Target, BglG from Lactococcus (possibly one domain of the full protein): MSDESNGFKKAKLVSSIINLVKYASMCELNTASIHYNRFLIHVRYFADRFFSNLLIDEADGLYKQMWHLYPIEMGIALRIAEYIMQTYQIKIPESELAYLGVHINRLIQYSSNGTKKGQILEK
Starting binder, an antibody Fv with heavy chain H: and light chain L:, numbered sequentially along each chain: VH: EVQLQQSGAELVKAGASVKLSCPASGLFLDDGQLHWVKQRPEQGLEWIGRIFPIFGSTKFDPKFQGKATITADTSSNTAYLQLSSLTSEDTAVYYCARRQNVGLAYWGQGTTLTVSS VL: DIQMTQSSSSFSVSLGDRVTITCKATEDIRNYLAWYQQKPGSAPRLLISGASRLHTGVPSRFSGSGSGKDYTLSITSLQTEDVATYYCQQLKSGLLTFGGGTKLEIK

Backbone model:
């Protein structure tokens, strides 16, 4: 399998995840910010593991902890998992969902400085 | 540019404790896992354990349970390794390393610990 | 506990040689394996991740292969700067373990 074909597939998955997070979070993402770049880099590494069949699968309890601490972000991570199951017929391990949730949380937390008309639903 | 800027050499007497530091720049510790690795003089690499700082979650090789404690201070972006009840077997170089993907991609330069009687 | 064995502790090699270093796990680690290079006085350097993926900045004369329990690091035209100790590491379990290392020496 050529590196060119893998590169195209990775780019499509990365773009799909970014768009999904953008719409699901209802946040305006600043693509020039360091926090967006941190998220983008993580998503690129995730895509690389996904297409290399090297997804992280550790039984360390982080998945449960993320649901307790950050249920909104984990809900977004689940939407990513649903998209991947629908598109590739592959189930994402809980460890990978917890890592995605961490990075979604950091992205949203630092993107929420915009005080728009109800774009950020902080309760 | 990622750097793990470990503190300088330590000389500590047997029976005492020591706390080694691993300040990070160019990355945020709470974005992933930070690992500690031991290397005795002219010996191989031994994995001690790791911390996932945003959770405060740690894991250790069983042989370091009760010997090593790993903590992190996200406000100063610094990880720590504390070693207790020091003996000559603890004389080693200690590395901090950042896991990225399936490998430890960034390494500190190491801190040499010498335990004297 | 997954243990990693590198059967040779050292090799005497000549410049330009093809060198093969092996690593065996006590159970199937499904390519969750990394290779590191370490020179005296320096920190280890990641060479290979995921058994076969070349890390950024590593020369293409390095390659990794294997599956299951058996893994190999190859150097296809040994250079002076390749004289070092090489370690494998499994990342399949949450308790990471290193092999014992294989030292290359010029003869």
């Amino acid at each position: 399998m050529s590196d060119e074909s893998n590169g195209f597939k990775k780019a499509k998955l990365v773009s799909s995840i970014i768009n999904l997070v953008k719409y699901a979070s209802m946040c305006e993402l600043n693509t020039a910010s360091i926090h967006y770049n941190r998220f983008l880099i993580h998503v690129r590494y995730f895509a690389d593991r996904f297409f290399s069949n090297l997804l992280i699968d550790e039984a360390d309890g982080l998945y449960k902890q993320m649901w307790h601490l950050y249920p909104i972000e984990m809900g977004i991570a689940l939407r990513i998992a649903e998209y991947i199951m629908q598109t590739y017929q592959i189930k994402i391990p809980e460890s990978e969902l917890a890592y995605l949730g961490v990075h979604i949380n950091r992205l949203i937390q630092y993107s929420s400085n915009g005080t728009k008309k109800g774009q950020i639903l902080e309760k | 540019e990622v750097q793990l800027q470990q503190s300088g050499a330590e000389l500590v007497k047997a029976g005492a404790s020591v706390k080694l530091s691993c300040p990070a720049s160019g990355l945020f510790l709470d974005d992933g896992q930070l690992h500690w690795v031991k290397q005795r003089p002219e010996q191989g690499l031994e994995w001690i354990g790791r911390i996932f700082p945003i959770f405060g979650s740690t894991k250790f090789d069983p042989k370091f349970q009760g010997k090593a404690t790993i903590t992190a201070d996200t406000s100063s972006n610094t990880a720590y390794l504390q070693l207790s009840s020091l003996t000559s077997e603890d004389t080693a170089v200690y590395y901090c390393a950042r896991r990225q993907n399936v490998g430890l991609a960034y390494w500190g330069q190491g801190t040499t610990l010498t335990v004297s009687s | 506990d997954i243990q990693m064995t590198q059967s040779s502790s050292s090799f005497s090699v000549s410049l330009g040689d093809r060198v093969t270093i092996t690593c065996k796990a006590t159970e199937d680690i499904r390519n969750y394996l990394a290779w590191y290079q370490q020179k005296p006085g320096s920190a280890p350097r990641l060479l290979i991740s995921g058994a076969s993926r070349l890390h950024t900045g590593v020369p293409s004369r390095f390659s990794g292969s294997g599956s299951g329990k058996d893994y190999t690091l190859s150097i296809t035209s040994l250079q002076t700067e390749d004289v070092a100790t090489y370690y494998c590491q499994q990342l399949k379990s949450g308790l990471l373990t290193f092999g014992g290392g294989t030292k290359l020496e010029i003869k």

BglG is an antiterminator that regulates expression of the bgl operon. Residues with the prefix H: or L: belong to the binder; residues without one belong to the target. All structures and binding outcomes here come from computation; none has been measured.

The site combines helical surface with a loop around residues 53 to 60. It offers three kinds of chemistry. R38 and R106 are positively charged, and H:D30 and H:D31 form salt bridges with them. L62, M66, Y99 and V102 make a largely nonpolar patch, covered by H:F52, H:I54 and H:F55. Around the loop, H:R99 pairs with E58, H:R50 with D60, and L:Y32 rests on L54 and L55. Between these regions, H:Q100 and H:N101 meet Y45, D48 and R49.

Each round changes the incumbent, the best design so far, and is compared with it. The starting design is the first incumbent.

## Round 1: position H:52

The change is F to I at position H:52, in CDR-H2. Predicted affinity increases, and the variant becomes the incumbent. H:F52 packs against L62 and Y99; H:I52 keeps Y99 but gives up L62. Nearby, H:F28 gains contact with I34, while H:R50 loses its salt bridge with D60 and H:F55 its contact with L69. A smaller aliphatic side chain probably suffices against Y99, although the contact changes alone do not explain the gain.

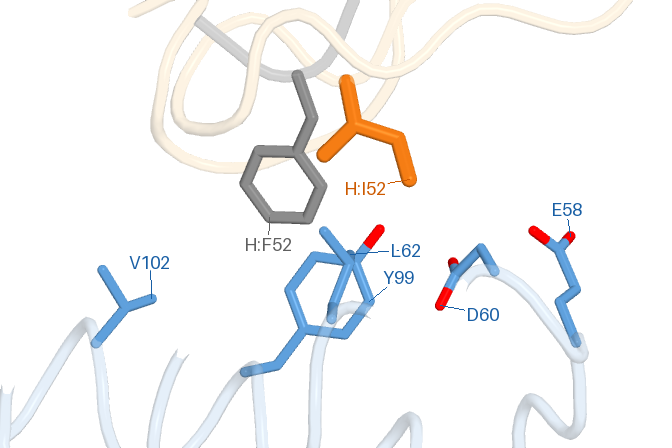
Close-up of F to I at position H:52, with the old side chain in gray, the new one in orange and target residues in blue, including L62, Y99 and V102. Dashes in these pictures mark polar contacts in a single prediction; the text goes by what most predictions agree on, which may be fewer bonds.

## Round 2: position H:31

Here D becomes E at position H:31, in CDR-H1. The change is predicted to be deleterious, so the incumbent stays. H:D31 forms a salt bridge with R38 and packs on H103. H:E31 preserves both, adds packing on V102 and R106, and gains a backbone H-bond to H103. More contacts therefore accompany a poorer result. The charge is the same, so the likely problem is the longer, more flexible side chain, which may cost more to hold in place.

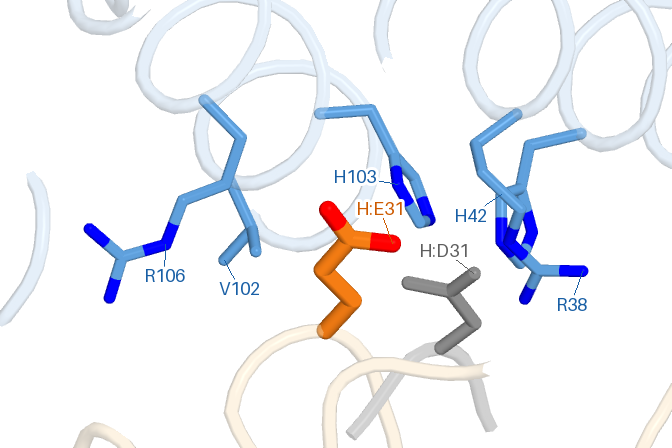
Close-up of D to E at position H:31, with R38, V102, H103 and R106.

## Round 3: positions H:54, L:53 and L:91

Three changes arrive together: I to V at position H:54, R to Y at position L:53, and L to F at position L:91. The combination is superior by the score and replaces the incumbent. H:I54 touches V102 and R106, whereas the shorter H:V54 keeps only V102. L:R53 has a salt bridge with D48 but also sits near the like-charged K10; L:Y53 packs on S52 and L54 instead. Position L:91 has no steady target contact before or after. Elsewhere, H:D30 gains a backbone H-bond to R106 and H:N101 loses its H-bond to D48. Exchanging a charged contact for aromatic packing may help, but the round cannot divide the credit among its three changes.

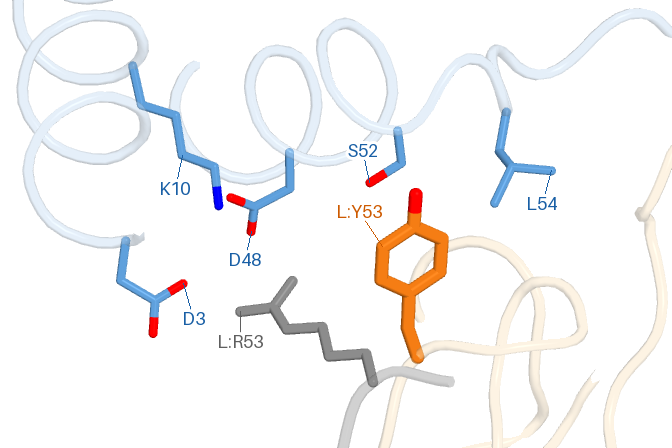
Close-up of R to Y at position L:53, with K10, D48, S52 and L54.

## Round 4: positions H:28, H:100 and L:52

The changes are F to Y at position H:28, Q to E at position H:100, and S to K at position L:52. Together they are predicted to be strongly damaging, and the incumbent is retained. H:F28 packs on I34 and R38; H:Y28 keeps I34 but turns from R38 to H35. H:Q100 has an H-bond to Y45 and packs on it, while H:E100 keeps the packing and forms a salt bridge with R38. At the same time H:D30 and H:D31 lose their salt bridges with R38. The new acid may simply compete with the existing ones for the same arginine. L:K52, like L:S52, makes no steady target contact.

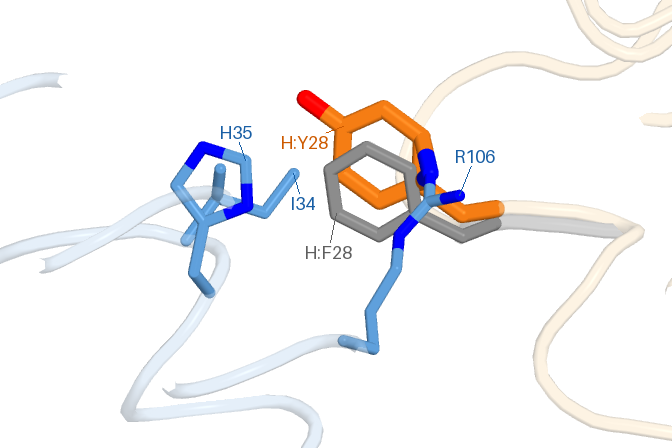
Close-up of F to Y at position H:28, with the old binder laid onto the new pose and I34, H35 and R106 shown.

## Round 5: position L:52

This round makes S to K at position L:52 alone. The change is predicted to be neutral, and the incumbent carries on. Neither side chain has a steady target contact, and no other contact changes. A lysine here probably remains in solvent, where its charge finds no partner on BglG.

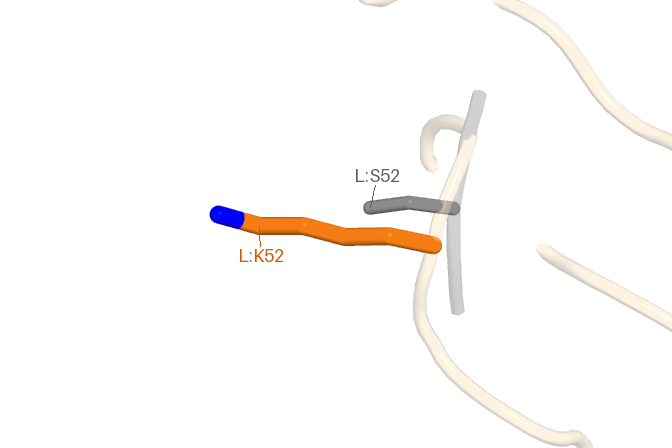
Close-up of S to K at position L:52, where no target residue is close enough to be drawn.

## Round 6: positions H:28 and H:100

F to Y at position H:28 is paired with Q to E at position H:100, without the lysine. The pair is inferior by the score, and the incumbent remains. As in round 4, H:Y28 touches I34 and H35 rather than R38, and H:E100 exchanges its H-bond to Y45 for a salt bridge with R38. H:D30 loses its salt bridge with R38 and its backbone H-bond to R106, and H:D31 loses its salt bridge with R106. One new ionic contact therefore comes with the loss of others, which may explain the result. Which of the two changes is responsible remains open.

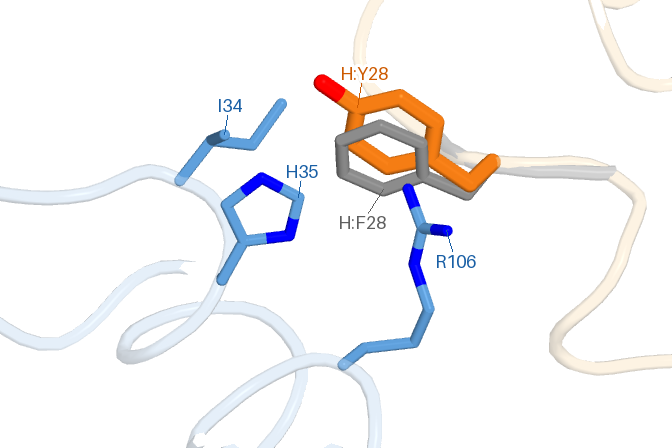
Close-up of F to Y at position H:28 in the paired variant, with the old binder laid onto the new pose and I34, H35 and R106 shown.

## Round 7: positions H:30, H:102 and L:32

D to N at position H:30, V to L at position H:102 and Y to F at position L:32 are made together. The set is predicted to be tolerated, with affinity about level, and the incumbent is kept. H:D30 bridges R38 and R106; the uncharged H:N30 makes only marginal contact with R106. H:V102 packs on L54, and the larger H:L102 also reaches R49 and I56. L:F32 still packs on L54 but, without the hydroxyl, loses the H-bond to the backbone of L55. Salt bridges from H:D31 to R106 and from H:R50 to E58 also disappear. The added nonpolar packing may offset these polar losses, but the separate effects are hidden.

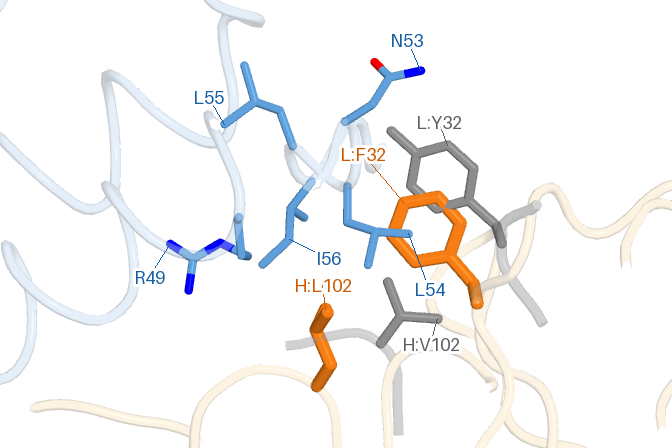
Close-up of V to L at position H:102 and Y to F at position L:32, with R49, L54, L55 and I56.

## Round 8: positions H:28 and H:99

F to Y at position H:28 now comes with R to T at position H:99, in CDR-H3. The pair is predicted to be beneficial and becomes the incumbent. H:Y28 packs on I34 and R38, just as H:F28 does. H:R99 has a salt bridge with E58, while H:T99 has no steady target contact. H:F55 gains A98; H:D30 loses its backbone H-bond to R106, and H:D31 its packing on H103. Since H:R50 also pairs with E58, the second arginine may be dispensable. The tyrosine and the threonine cannot be credited separately.

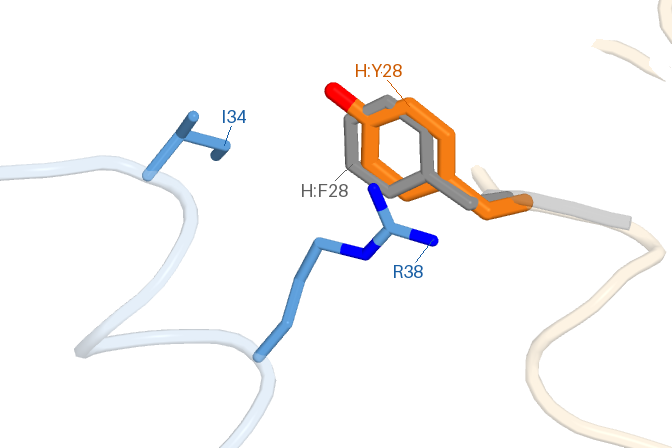
Close-up of F to Y at position H:28, with I34 and R38.

## Round 9: positions H:28, H:99 and L:32

Two positions return to their earlier residues, Y to F at position H:28 and T to R at position H:99, and Y becomes R at position L:32. Predicted affinity decreases, so the incumbent stands. H:F28 keeps the contacts of H:Y28, and H:R99 regains its salt bridge with E58. L:R32 still packs on L54 and forms H-bonds to the backbone of N53 and L55, while L:R30 gains a salt bridge with D57. In exchange, H:Q33 and H:R50 both lose their contacts with E58, and H:F55 loses A98. The returning arginine perhaps displaces partners that E58 already has.

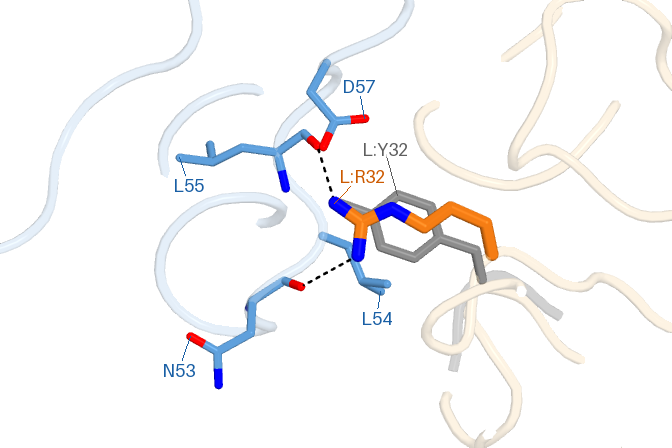
Close-up of Y to R at position L:32, with N53, L54, L55 and D57.

## Round 10: positions H:28, H:55 and L:53

The changes are Y to H at position H:28, F to L at position H:55, and Y to L at position L:53. The combination is far inferior by the score and is set aside. H:H28 loses the packing on I34 and has only slight contact with R38 and R106. H:F55 spans L62, M66, A98, Y99 and V102, whereas H:L55 reaches just L62 and Q65. L:L53 has only a weak hold on S52 and L54. All three positions give up an aromatic ring, and the lost packing surface is a likely cause, though no single change can be blamed.

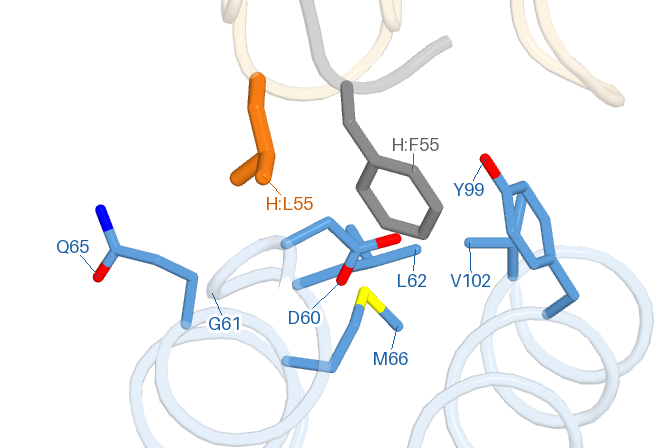
Close-up of F to L at position H:55, with L62, Q65, M66, Y99 and V102.

## Round 11: positions H:54, H:55 and L:53

V to I at position H:54, F to V at position H:55 and Y to N at position L:53 are combined. The set is predicted to be severely deleterious, and the incumbent is unchanged. H:I54 extends its packing from V102 to M66 and Y70, but H:V55 retains only L62 and gains Q65. L:N53 makes little contact with S52 or L54. The whole binder also shifts on the target, and H:D31 loses its salt bridge with R106. The larger residue at H:54 apparently cannot make up for the smaller ones beside it and in the light chain.

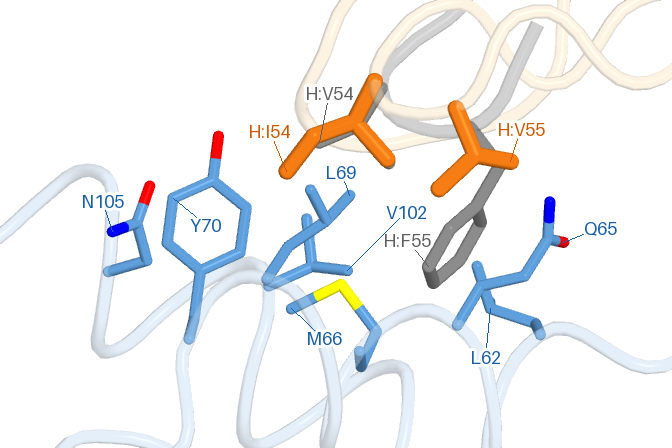
Close-up of V to I at position H:54 and F to V at position H:55, with the old binder laid onto the new pose and L62, M66, Y70 and V102 among the residues shown.

## Round 12: position H:100

Q to E at position H:100 is tested alone. By itself it is predicted to be damaging, and the incumbent holds. H:E100 keeps both the H-bond to Y45 and the packing on it. The losses lie elsewhere: H:Q33 to E58, H:F55 to A98, and H:N101 to R49. A plausible reason is that a charged carboxylate pays more than a neutral amide to leave water at this contact.

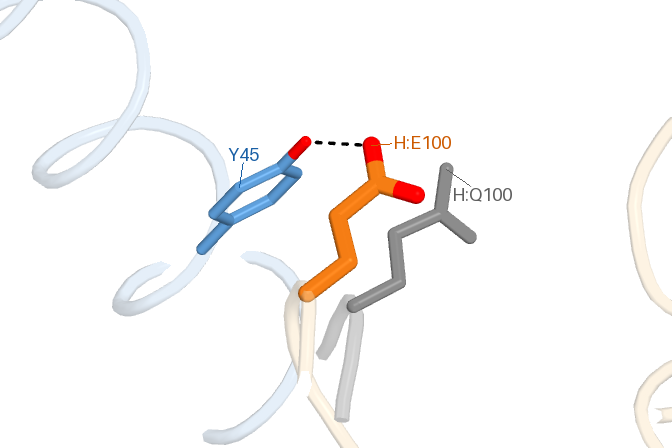
Close-up of Q to E at position H:100, with Y45.

## Round 13: position L:52

S to K at position L:52 is tried on the current incumbent. The outcome is again level, and the change is not carried forward. Neither residue has a steady target contact. H:N101 gains an H-bond to D48 and loses its packing on R49, with no clear net effect. The position still appears to lie outside the working interface.

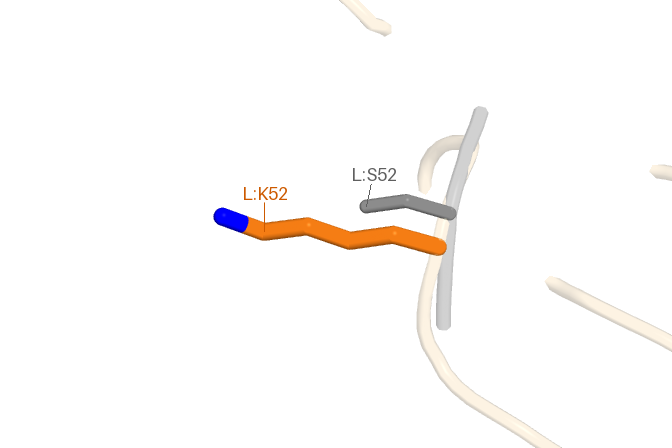
Close-up of S to K at position L:52 on the newer design, with no target residue close enough to be drawn.

## Round 14: positions L:32 and L:50

Y to Q at position L:32 joins G to F at position L:50. Predicted affinity decreases sharply, and the incumbent stays. In the incumbent, L:Y32 packs on L54 and forms an H-bond to the backbone of L55, while L:G50 lies at the edge of L54. The variant has no reliably modelled placement, so its new contacts cannot be read. Replacing glycine with a bulky ring may crowd this edge, but the loss of the tyrosine is an equally open explanation.

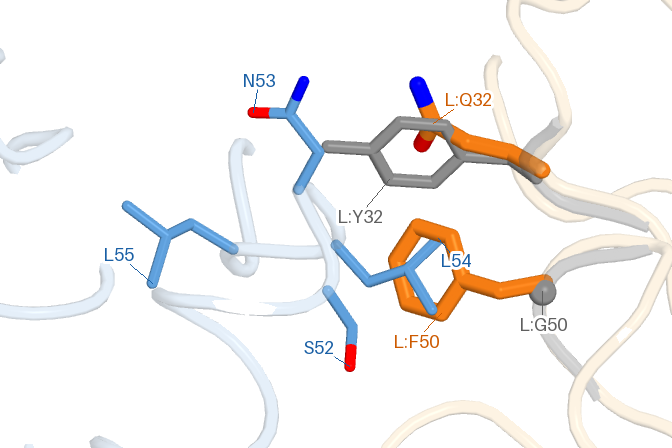
Close-up of Y to Q at position L:32 and G to F at position L:50, with the variant laid onto the earlier design's pose and S52, N53, L54 and L55 shown.

## Round 15: position H:56

G becomes N at position H:56, in CDR-H2. The change is predicted to be neutral, and the incumbent is retained. Neither residue makes a steady target contact, and the rest of the interface is unaltered. The polar side chain probably stays in solvent.

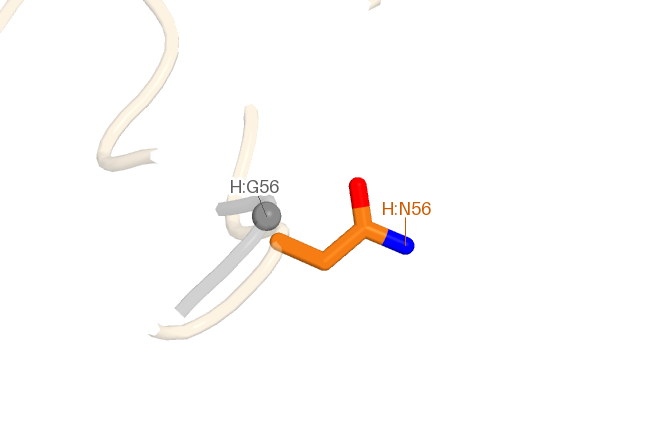
Close-up of G to N at position H:56, where no target residue is close enough to be drawn.

## Round 16: positions H:31, H:54 and L:31

D to Q at position H:31, V to D at position H:54 and N to D at position L:31 are made together. They are predicted to be highly damaging, and the incumbent remains. H:D31 has salt bridges with R38 and R106; H:Q31 instead packs on R38 and forms an H-bond to its backbone. H:D54 gains a salt bridge with R106 while still touching V102. L:31 stays at the fringe of L54. Moving the negative charge from H:31 to a nonpolar contact at H:54 is probably unfavorable, though the shares are unresolved.

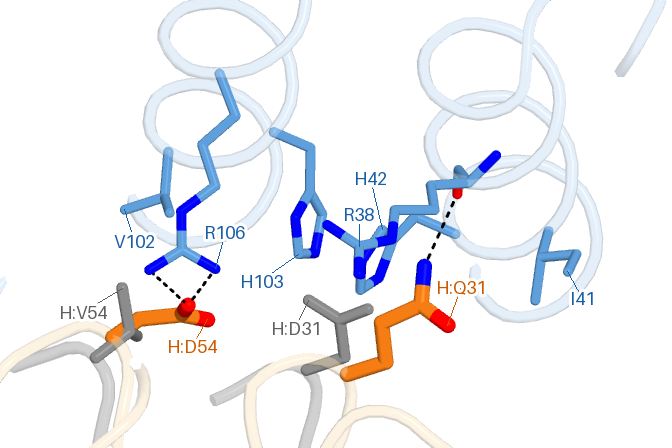
Close-up of D to Q at position H:31 and V to D at position H:54, with R38, V102, H103 and R106.

## Round 17: positions H:100 and L:52

Q to E at position H:100 is combined with S to K at position L:52. The pair is inferior by the score, and the incumbent is not replaced. H:E100 keeps its contacts with Y45, and L:K52 has no steady one. The contacts lost from H:Q33, H:F55 and H:N101 match those lost in round 12. The acid alone gives a similar result, so the lysine evidently offers no rescue.

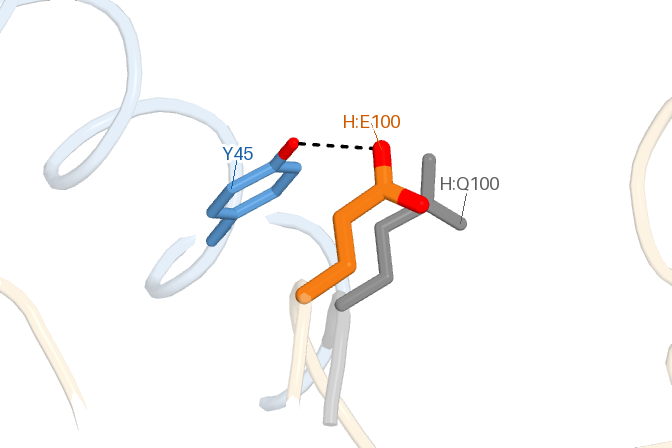
Close-up of Q to E at position H:100 in the paired variant, with Y45.

## The best design

The best design is the one adopted in round 8. It differs from the start by F28Y, F52I, I54V and R99T in H:, and by R53Y and L91F in L:. Its predicted affinity is far better than that of the starting design.

Final binder: VH: EVQLQQSGAELVKAGASVKLSCPASGLYLDDGQLHWVKQRPEQGLEWIGRIIPVFGSTKFDPKFQGKATITADTSSNTAYLQLSSLTSEDTAVYYCARTQNVGLAYWGQGTTLTVSS VL: DIQMTQSSSSFSVSLGDRVTITCKATEDIRNYLAWYQQKPGSAPRLLISGASYLHTGVPSRFSGSGSGKDYTLSITSLQTEDVATYYCQQFKSGLLTFGGGTKLEIK

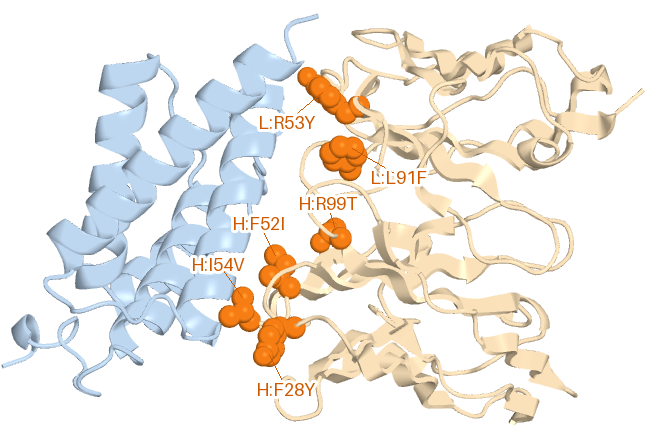
The whole final complex, with the target in pale blue, the binder in pale orange and the side chains that differ from the start as orange spheres.

## What this target wants from a binder

The predictions favor a short acid at H:31, facing R38 and R106. Glutamate is worse there on its own, and glutamine appears only in a failing combination. At H:100, they favor neutral glutamine against Y45; glutamate loses in every round that includes it, including one where it stands alone.

Over the nonpolar patch, isoleucine is preferred to phenylalanine at H:52. Phenylalanine at H:55 covers the most surface, and both smaller replacements occur in heavily losing combinations. A small aliphatic residue suits H:54, but valine and isoleucine are never compared in isolation. At H:28, either phenylalanine or tyrosine can pack on I34 and R38, with no clear winner.

Beside the loop, tyrosine at L:53 is favored over the alternatives tried, always with other changes present. At L:32, an aromatic ring over L54 looks suitable: phenylalanine is tolerated in a neutral set, while arginine and glutamine appear in losing ones. H:R50 and H:Q33 can serve E58 without an arginine at H:99. The neutral set also suggests that H:30 and H:102 have some freedom.

L:52 and H:56 accept change but offer no evident gain. What to avoid is an added acid at H:100, lost aromatic surface at H:55, and the assumption that a new salt bridge or a longer contact list means tighter predicted binding.